Interviewer: The target is a bacterial cytoplasmic protein: MTTPDHIRAHRHSSNHREEILASAVCGCFYCISLFPPSKVKHWTDTWEDVGQTALCPECGIDAVIGSESGYPIRREFLEQMRSHWFG

The starting antibody Fv is: VH: EVQLVESGGGLVKPGGSLRLSCAASGFTFDESPMHWVRQTPEKRLEWVATIGKSGGKTYFPDSVKGRFTISRDNAKNSLYLQMNSLRAEDTAVYYCARNAVGENYPGFGIMDVWGQGTTVTVSS VL: DIVMTQTPLSLSVTPGQPASISCKSSQRLLEYKGRIFLNWYLQKPGQSPQLLIYYASNRASGVPDRFSGSGSGTDFTLKISRVEAEDVGVYYCMQAHRPPLTFGGGTKVEIK

Structure prediction before any mutation:
Amino acid sequence: MTTPDHIRAHRHSSNHREEILASAVCGCFYCISLFPPSKVKHWTDTWEDVGQTALCPECGIDAVIGSESGYPIRREFLEQMRSHWFG
Amino acid sequence: EVQLVESGGGLVKPGGSLRLSCAASGFTFDESPMHWVRQTPEKRLEWVATIGKSGGKTYFPDSVKGRFTISRDNAKNSLYLQMNSLRAEDTAVYYCARNAVGENYPGFGIMDVWGQGTTVTVSS
Amino acid sequence: DIVMTQTPLSLSVTPGQPASISCKSSQRLLEYKGRIFLNWYLQKPGQSPQLLIYYASNRASGVPDRFSGSGSGTDFTLKISRVEAEDVGVYYCMQAHRPPLTFGGGTKVEIK
């Protein structure tokens, strides 16, 4: 019995700076924006003065996953995540 | 000093159009999502529109979707609301509001700066 | 849509006395990474709304510590420990958990 992908993917939304910067494309599962990692300007969850968690460049929420996570960065998948995590 | 100043309100007949402007100063405009919120004569607050930092993502409630358009010109520090097919129910004071940003505000809908408002009256 | 219901509609308070305002949501406002996307605004007479509380319990910059917010799930409360004349106005809760963003109907606070 396995956790659905849209639930499992959430662990790739925090403390993931290296993963985001290595991704080809990122997505926000609050506002359903798609963007390259180069558009991420603000980070949170600072460790040793370096932010580790991406903030969405459109809405500012820490609900960003990148393609390097191995999950599909597409509208349909992000909407499944939004439905589960934001209800 | 952080400031938002709305303009463009007025009296318009049902079915008419009006364009509101919001001039921003004292902060880095292109780093903030922006909102329009209106206050009805009954003093209810209603969210009207949101635009993301770049202008590429816009959001509307069903009550105005298809009639209102939100846009921004980051080079001019300006936010706009184009209102078409106006109805009496659109009569309100319209505020622009800044969404709080930064590493300490990882969230949406925290409206930390509001303008003074501009009045729109839709009447025969 | 998430409906926000405030009680009471109005409140008349003797200066120096506490006040309490309730905000109830029609659906649970779930925590996201420890944060609840519920905010409070105050509109003083003749002024624009101003941010008072964010994330249910965090005071905005410059807000006196006599204001406190609390709650979770569907039930949220704004408390003023000692009401002062400058606290007169209409208080609104607002949820940003899920669009559309929705405000409560407002609670008018007056001084007796």
């Amino acid at each position: 019995m396995t956790t659905p992908d849209h639930i499992r993917a959430h662990r790739h939304s925090s403390n993931h700076r290296e993963e985001i910067l290595a991704s080809a494309v990122c997505g926000c599962f609050y506002c359903i924006s798609l963007f390259p990692p180069s558009k991420v300007k603000h980070w949170t969850d600072t460790w040793e003065d370096v932010g580790q968690t991406a903030l969405c460049p459109e809405c500012g929420i820490d609900a960003v996953i990148g393609s390097e996570s191995g999950y599909p960065i597409r509208r349909e998948f992000l909407e499944q995540m939004r439905s589960h995590w934001f209800g | 000093e952080v400031q938002l100043v709305e303009s463009g309100g007025g009296l318009v007949k049902p079915g008419g159009s009006l364009r509101l402007s919001c001039a921003a100063s004292g902060f880095t405009f292109d780093e903030s999502p922006m909102h329009w919120v209106r206050q009805t004569p009954e003093k209810r607050l209603e969210w009207v529109a949101t635009i993301g930092k770049s202008g590429g993502k816009t959001y509307f409630p069903d009550s105005v979707k298809g009639r209102f358009t939100i846009s921004r010109d980051n080079a001019k520090n300006s936010l706009y609301l184009q209102m078409n097919s106006l109805r009496a129910e659109d009569t309100a004071v319209y505020y622009c509001a800044r969404n709080a940003v930064g590493e300490n505000y990882p969230g949406f809908g925290i409206m930390d700066v509001w303008g003074q408002g501009t009045t729109v009256t839709v009447s025969s | 849509d998430i409906v926000m219901t405030q009680t009471p509609l109005s409140l008349s308070v003797t200066p120096g006395q506490p006040a309490s305002i309730s905000c109830k949501s029609s659906q649970r406002l779930l925590e996201y990474k420890g944060r609840i996307f519920l905010n409070w605004y105050l509109q003083k007479p003749g002024q624009s709304p101003q941010l008072l509380i964010y994330y249910a319990s965090n005071r905005a910059s410059g807000v006196p510590d006599r204001f406190s917010g609390s709650g979770s799930g569907t039930d949220f409360t704004l408390k003023i420990s000692r009401v002062e004349a400058e606290d007169v106005g209409v208080y609104y809760c607002m949820q940003a958990h899920r669009p559309p963003l929705t405000f409560g109907g407002g609670t008018k606070v007056e001084i007796k």

Designer: All structures and binding effects here are computed predictions, not experimental findings.

Interviewer: Numbering each chain sequentially, what do heavy K57I and E103T do in the first round?

Designer: They are predicted to boost binding, and this variant becomes the reference, the design that the next substitutions build on. Heavy Lys57 hydrogen-bonds to the target's Ile32 backbone but sits near its positive Arg75. Isoleucine removes that likely repulsion and rests against target Cys31 and Glu58. Heavy Thr103 keeps the backbone bond to target Thr44 but loses glutamate's bond to Thr46. Neither substitution can take sole credit.

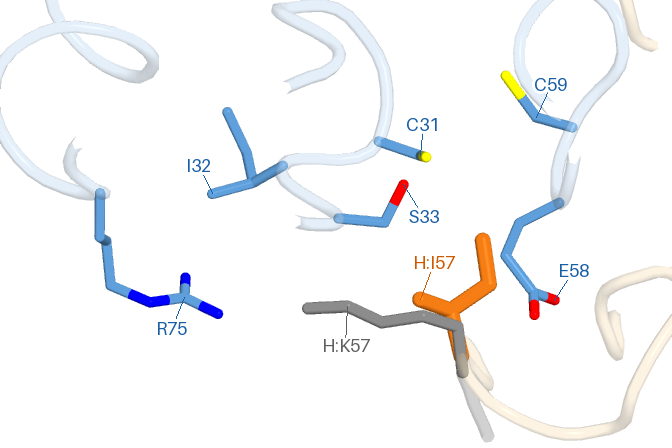
Heavy K57I, with the old side chain gray, the new one orange, and target residues including Cys31, Glu58 and Arg75 blue. Each close-up shows one of several predicted models, with close polar atoms joined by dashes; the text goes by what most predictions agree on, which may be fewer bonds.

Interviewer: What about light Y32N?

Designer: It is predicted to diminish binding. Tyrosine lies against target Phe29, Asp62, Ala63 and Phe86 and bonds to the Asp62 backbone. Asparagine reaches only Phe86, probably being too small and polar for this largely hydrophobic patch.

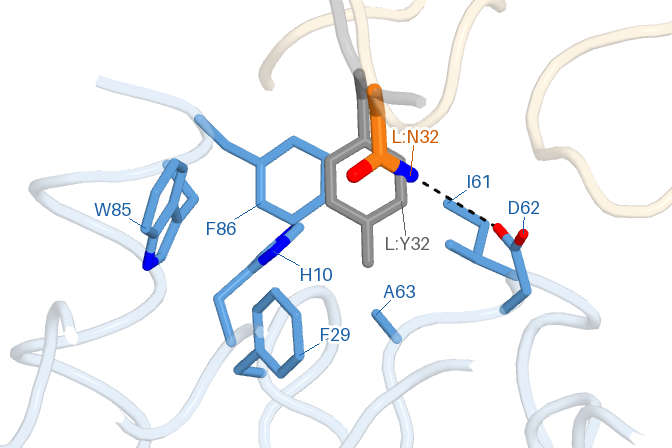
Light Y32N beside target Phe29, Asp62, Ala63 and Phe86.

Interviewer: And heavy P33K with light R35S?

Designer: Predicted binding diminishes. Lysine trades proline's contact with target Cys59 for a bond to the Glu58 backbone, while serine gives up the salt bridge to target Asp62. The antibody also shifts, and heavy Ser54 loses its bonds to target Glu58, so the cause is hard to isolate.

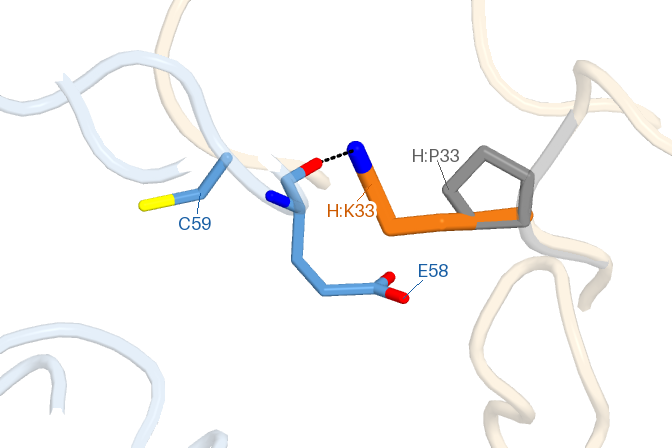
Heavy P33K near target Glu58 and Cys59, with the old binder overlaid on the new pose.

Interviewer: How does heavy I57N fare?

Designer: It is predicted to diminish binding sharply. Asparagine only grazes target Cys31 and Glu58, where isoleucine sits snugly. Since both side chains are uncharged, this suggests that nonpolar contact matters here.

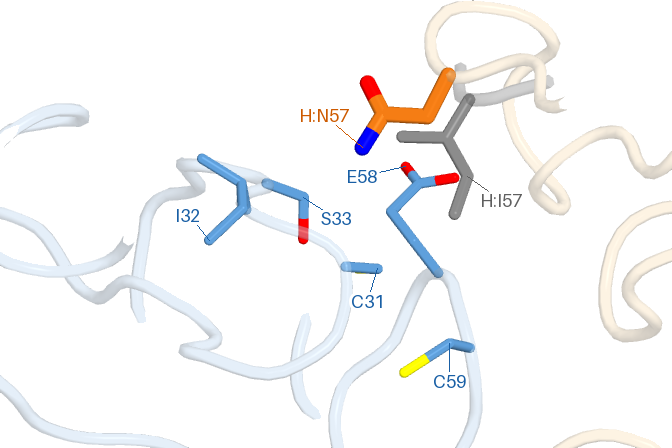
Heavy I57N beside target Cys31, Ile32, Ser33 and Glu58.

Interviewer: What happens with heavy S32Y?

Designer: Binding is expected to diminish. Neither side chain holds a steady contact with the target, and the contacts don't explain the loss.

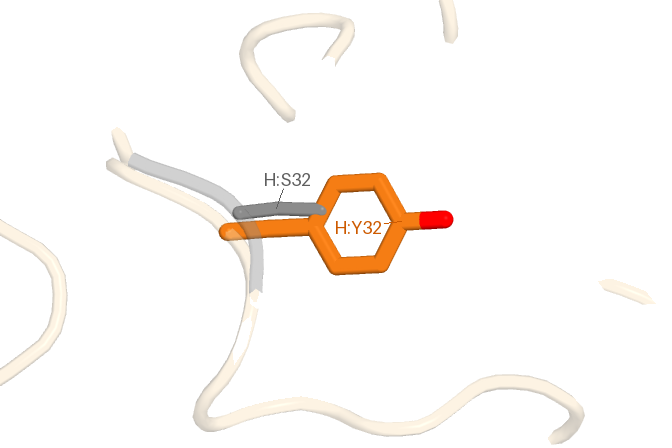
Heavy S32Y, with no target residue close enough to draw.

Interviewer: And heavy K53A?

Designer: This is predicted to boost binding and joins the reference. Alanine gives up lysine's packing against target Pro57 and Glu58 but keeps the backbone bonds to Glu58. Heavy Gly107 also gains a backbone bond to target Gly60. A small side chain may let the loops settle better.

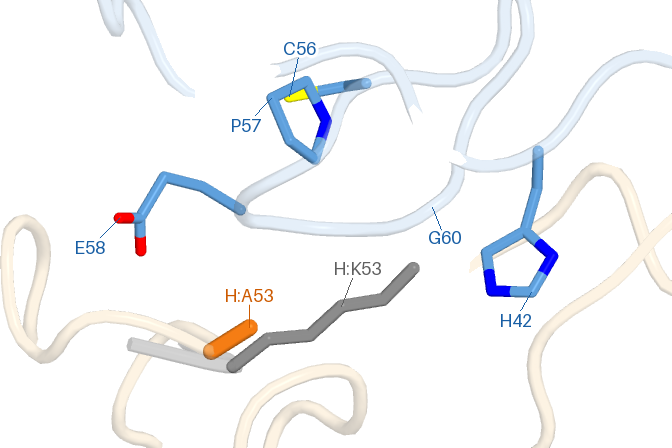
Heavy K53A near target Pro57, Glu58 and Gly60.

Interviewer: What does heavy G56H do?

Designer: Predicted binding hardly moves, so the reference stays. Glycine's backbone bond to target Glu58 gives way to a glancing contact, perhaps offset by a new bond from heavy Tyr59 to the target's Cys31 backbone.

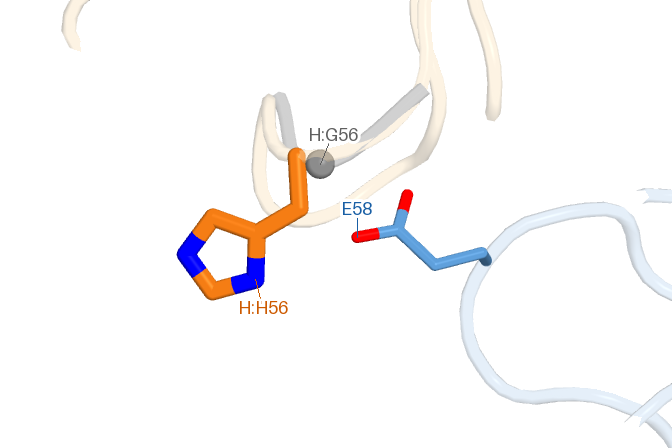
Heavy G56H beside target Glu58.

Interviewer: How about heavy S54H with light K33T?

Designer: Together they are predicted to diminish binding. Light Lys33 forms a salt bridge with target Asp62, hydrogen-bonds to Ser13 and Ser14, and touches His10. The shorter, neutral threonine reaches only Asp62. Heavy His54 meets target Pro57 but loses serine's side-chain bond to Glu58. Either loss of polar contacts could be responsible.

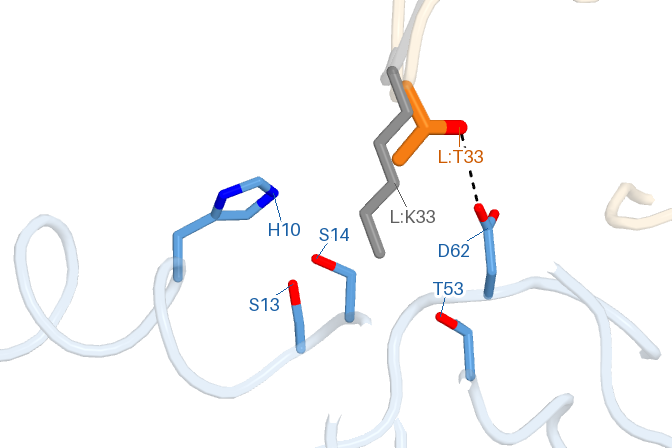
Light K33T among target His10, Ser13, Ser14 and Asp62.

Interviewer: And heavy G56E with light F37N?

Designer: Modelled binding is about the same, and neither is kept. Heavy Glu56 retains the backbone bond to target Glu58 despite their like charges. Light Phe37 only brushes target Ile61 and Phe86, so asparagine probably has little to lose.

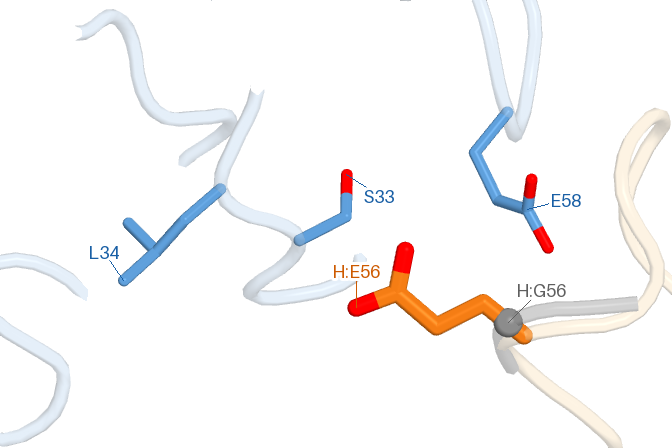
Heavy G56E near target Ser33, Leu34 and Glu58.

Interviewer: What comes of heavy A53V with light R35Y?

Designer: They are predicted to diminish binding greatly. Valine presses against target Pro57 and Glu58, and heavy Gly56 loses its bond to that glutamate, which suggests crowding. Tyrosine also forfeits the salt bridge to target Asp62, so both may contribute.

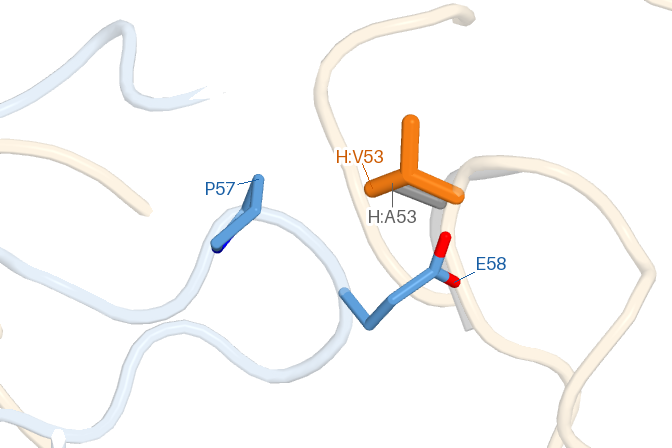
Heavy A53V beside target Pro57 and Glu58.

Interviewer: And heavy G56T?

Designer: It leaves predicted binding essentially unchanged, so glycine stays. Threonine keeps the backbone bond to target Glu58 and adds one from its hydroxyl, without evident benefit. This position seems tolerant.

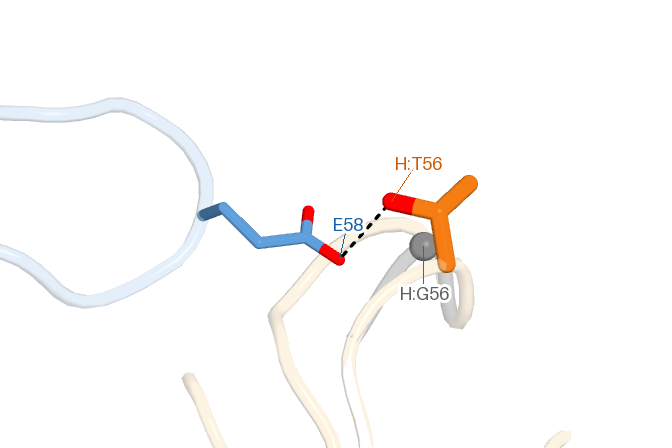
Heavy G56T beside target Glu58.

Interviewer: What about heavy D30R and A53F?

Designer: Predicted binding diminishes steeply. Heavy position 30 has no lasting target contact either way. Phenylalanine lies against target Pro57 and Glu58, but the backbone bonds from heavy positions 53 and 56 to Glu58 disappear. Bulk at 53 is the likelier cause, though this round doesn't isolate it.

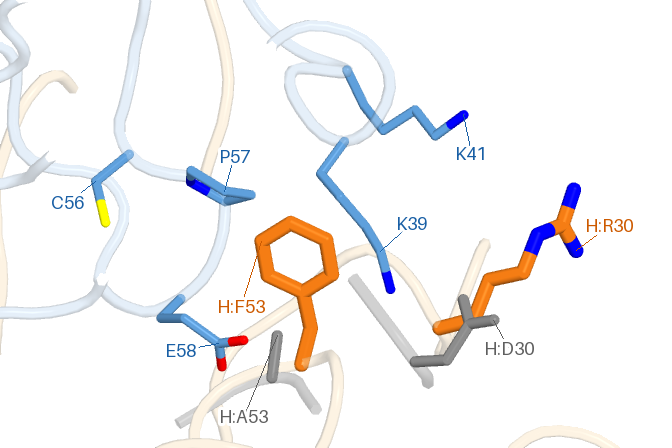
Heavy A53F and D30R with target Lys39, Lys41, Pro57 and Glu58.

Interviewer: How do light Y32F and R35N fare?

Designer: Computed binding holds about level, and the reference stands. Phenylalanine loses the hydroxyl's bond to the target's Asp62 backbone but still covers Phe29 and Phe86, adding Ala63 and Trp85. Asparagine drops the salt bridge to target Asp62. Perhaps those polar contacts are dispensable, or the added packing compensates.

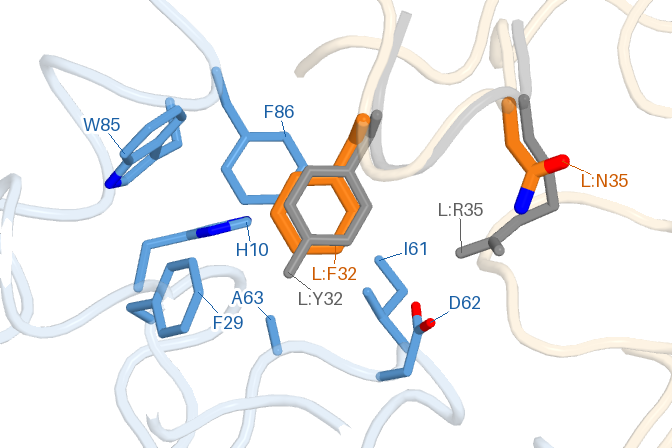
Light Y32F and R35N near target Phe29, Asp62, Trp85 and Phe86.

Interviewer: What does heavy S54T do?

Designer: It makes no appreciable difference to predicted binding, so serine remains. Threonine keeps both the backbone and side-chain bonds to target Glu58 and adds some packing against it. The hydroxyl they share probably makes the two interchangeable.

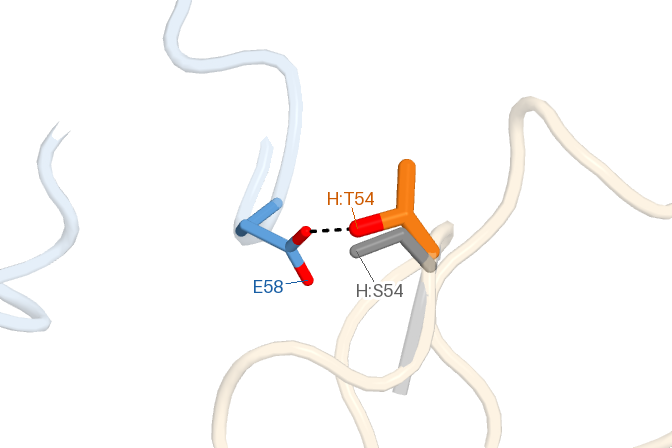
Heavy S54T beside target Glu58.

Interviewer: And light H97Q with P99F?

Designer: The pair is predicted to boost binding, and both enter the reference. Glutamine preserves histidine's packing and hydrogen bond with target Phe86. Phenylalanine settles against target Tyr30, which proline only skims, and heavy Tyr59 gains bonds to target Cys31 and Arg82. The aromatic contact plausibly helps, but the substitutions aren't separated.

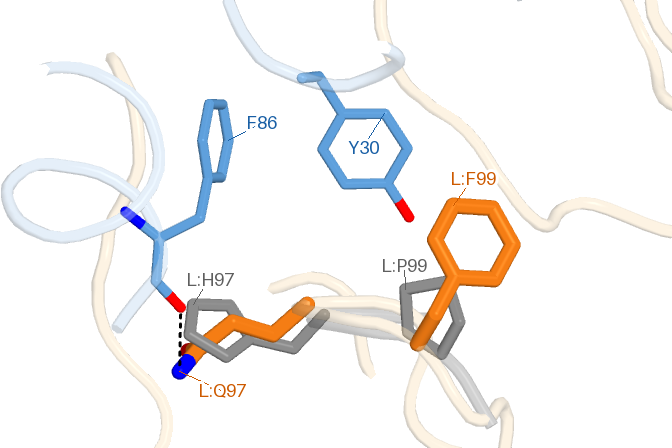
Light H97Q and P99F beside target Tyr30 and Phe86.

Interviewer: What about heavy G52A with light F99Y?

Designer: Binding is predicted to diminish. Tyrosine still lies against target Tyr30, and alanine meets target Glu58 more closely than glycine does. However, heavy Gly56 loses its bond to that glutamate, and heavy Ile57 loses its packing against target Cys31 and Glu58. The added methyl group may displace the loop, though the tyrosine could also contribute.

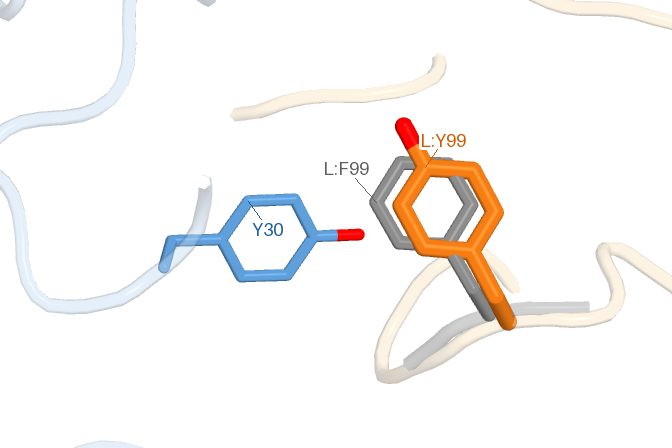
Light F99Y beside target Tyr30.

Interviewer: How do heavy G55D and P106I turn out?

Designer: They are expected to diminish binding. Aspartate gains a salt bridge to target Lys39, and isoleucine adds target Leu55 to proline's contacts with Thr44 and Asp62. But heavy Thr103 loses its bonds to target Trp43 and Thr44. Glycine and proline often set a loop's shape, so replacing them may cost more than the new contacts return.

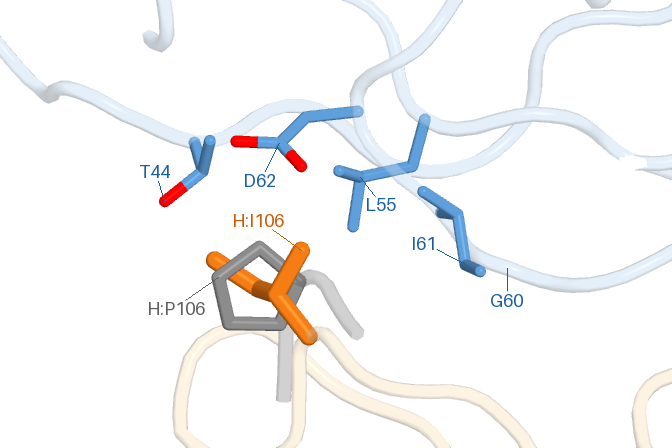
Heavy P106I near target Thr44, Leu55 and Asp62.

Interviewer: And heavy F108W with light F37I?

Designer: Predicted binding stays much the same, and neither is kept. Tryptophan retains the packing against target Tyr30 and Cys59, adds a hydrogen bond to Tyr30 and reaches Ile61. Light Ile37 only grazes target Ile61, whereas phenylalanine in this reference rests on both Ile61 and Phe86. Heavy Thr103 again loses its bonds, so gains and losses may cancel.

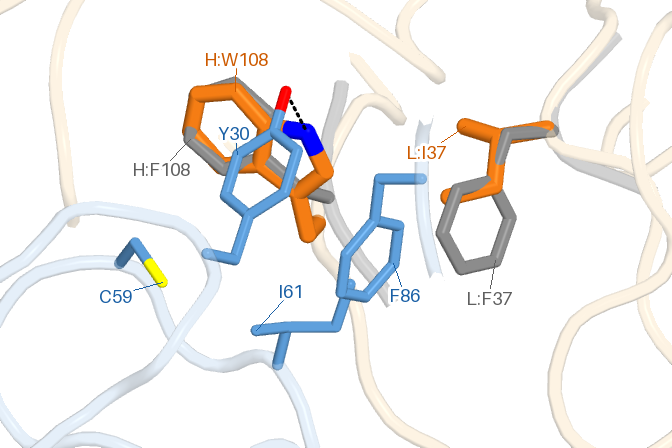
Heavy F108W and light F37I near target Tyr30, Cys59, Ile61 and Phe86.

Interviewer: Which design comes out best overall?

Designer: The one carrying heavy K53A, K57I and E103T with light H97Q and P99F. It is predicted to bind far better than the start, and its sequence is: VH: EVQLVESGGGLVKPGGSLRLSCAASGFTFDESPMHWVRQTPEKRLEWVATIGASGGITYFPDSVKGRFTISRDNAKNSLYLQMNSLRAEDTAVYYCARNAVGTNYPGFGIMDVWGQGTTVTVSS VL: DIVMTQTPLSLSVTPGQPASISCKSSQRLLEYKGRIFLNWYLQKPGQSPQLLIYYASNRASGVPDRFSGSGSGTDFTLKISRVEAEDVGVYYCMQAQRFPLTFGGGTKVEIK

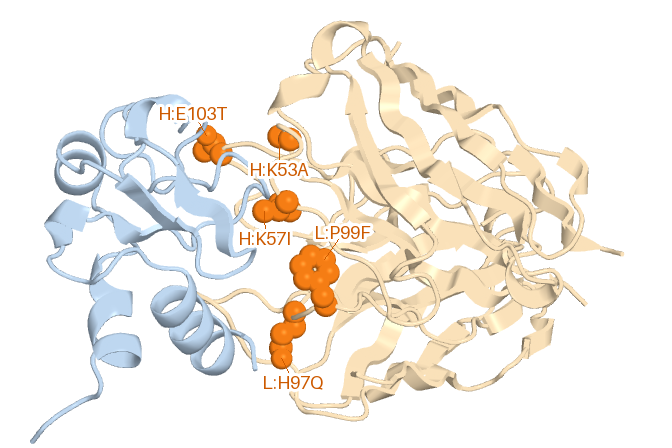
The whole final complex, with the target pale blue, the binder pale orange, and side chains that differ from the start as orange spheres.

Interviewer: What does this target want from a binder?

Designer: Around target Glu58, the predictions favor a close-fitting heavy-chain loop that offers backbone hydrogen bonds. That means a small alanine at heavy 53, serine or threonine at 54, and a nonpolar isoleucine at 57 against target Cys31, while heavy 56 tolerates variety.

They also favor aromatic rings at light 32, against target Phe29 and Phe86, and at heavy 108, against target Tyr30. Paired substitutions suggest, less firmly, phenylalanine at light 99 beside that tyrosine, glutamine at light 97 by target Phe86, and lysine at light 33 reaching target Ser13, Ser14 and Asp62.

They disfavor asparagine at heavy 57 or light 32, tyrosine at heavy 32 and, probably, bulk at heavy 53. Replacing heavy Pro33, Gly52, Gly55 or Pro106 also calls for caution, since each belongs to a pair of substitutions predicted to diminish binding.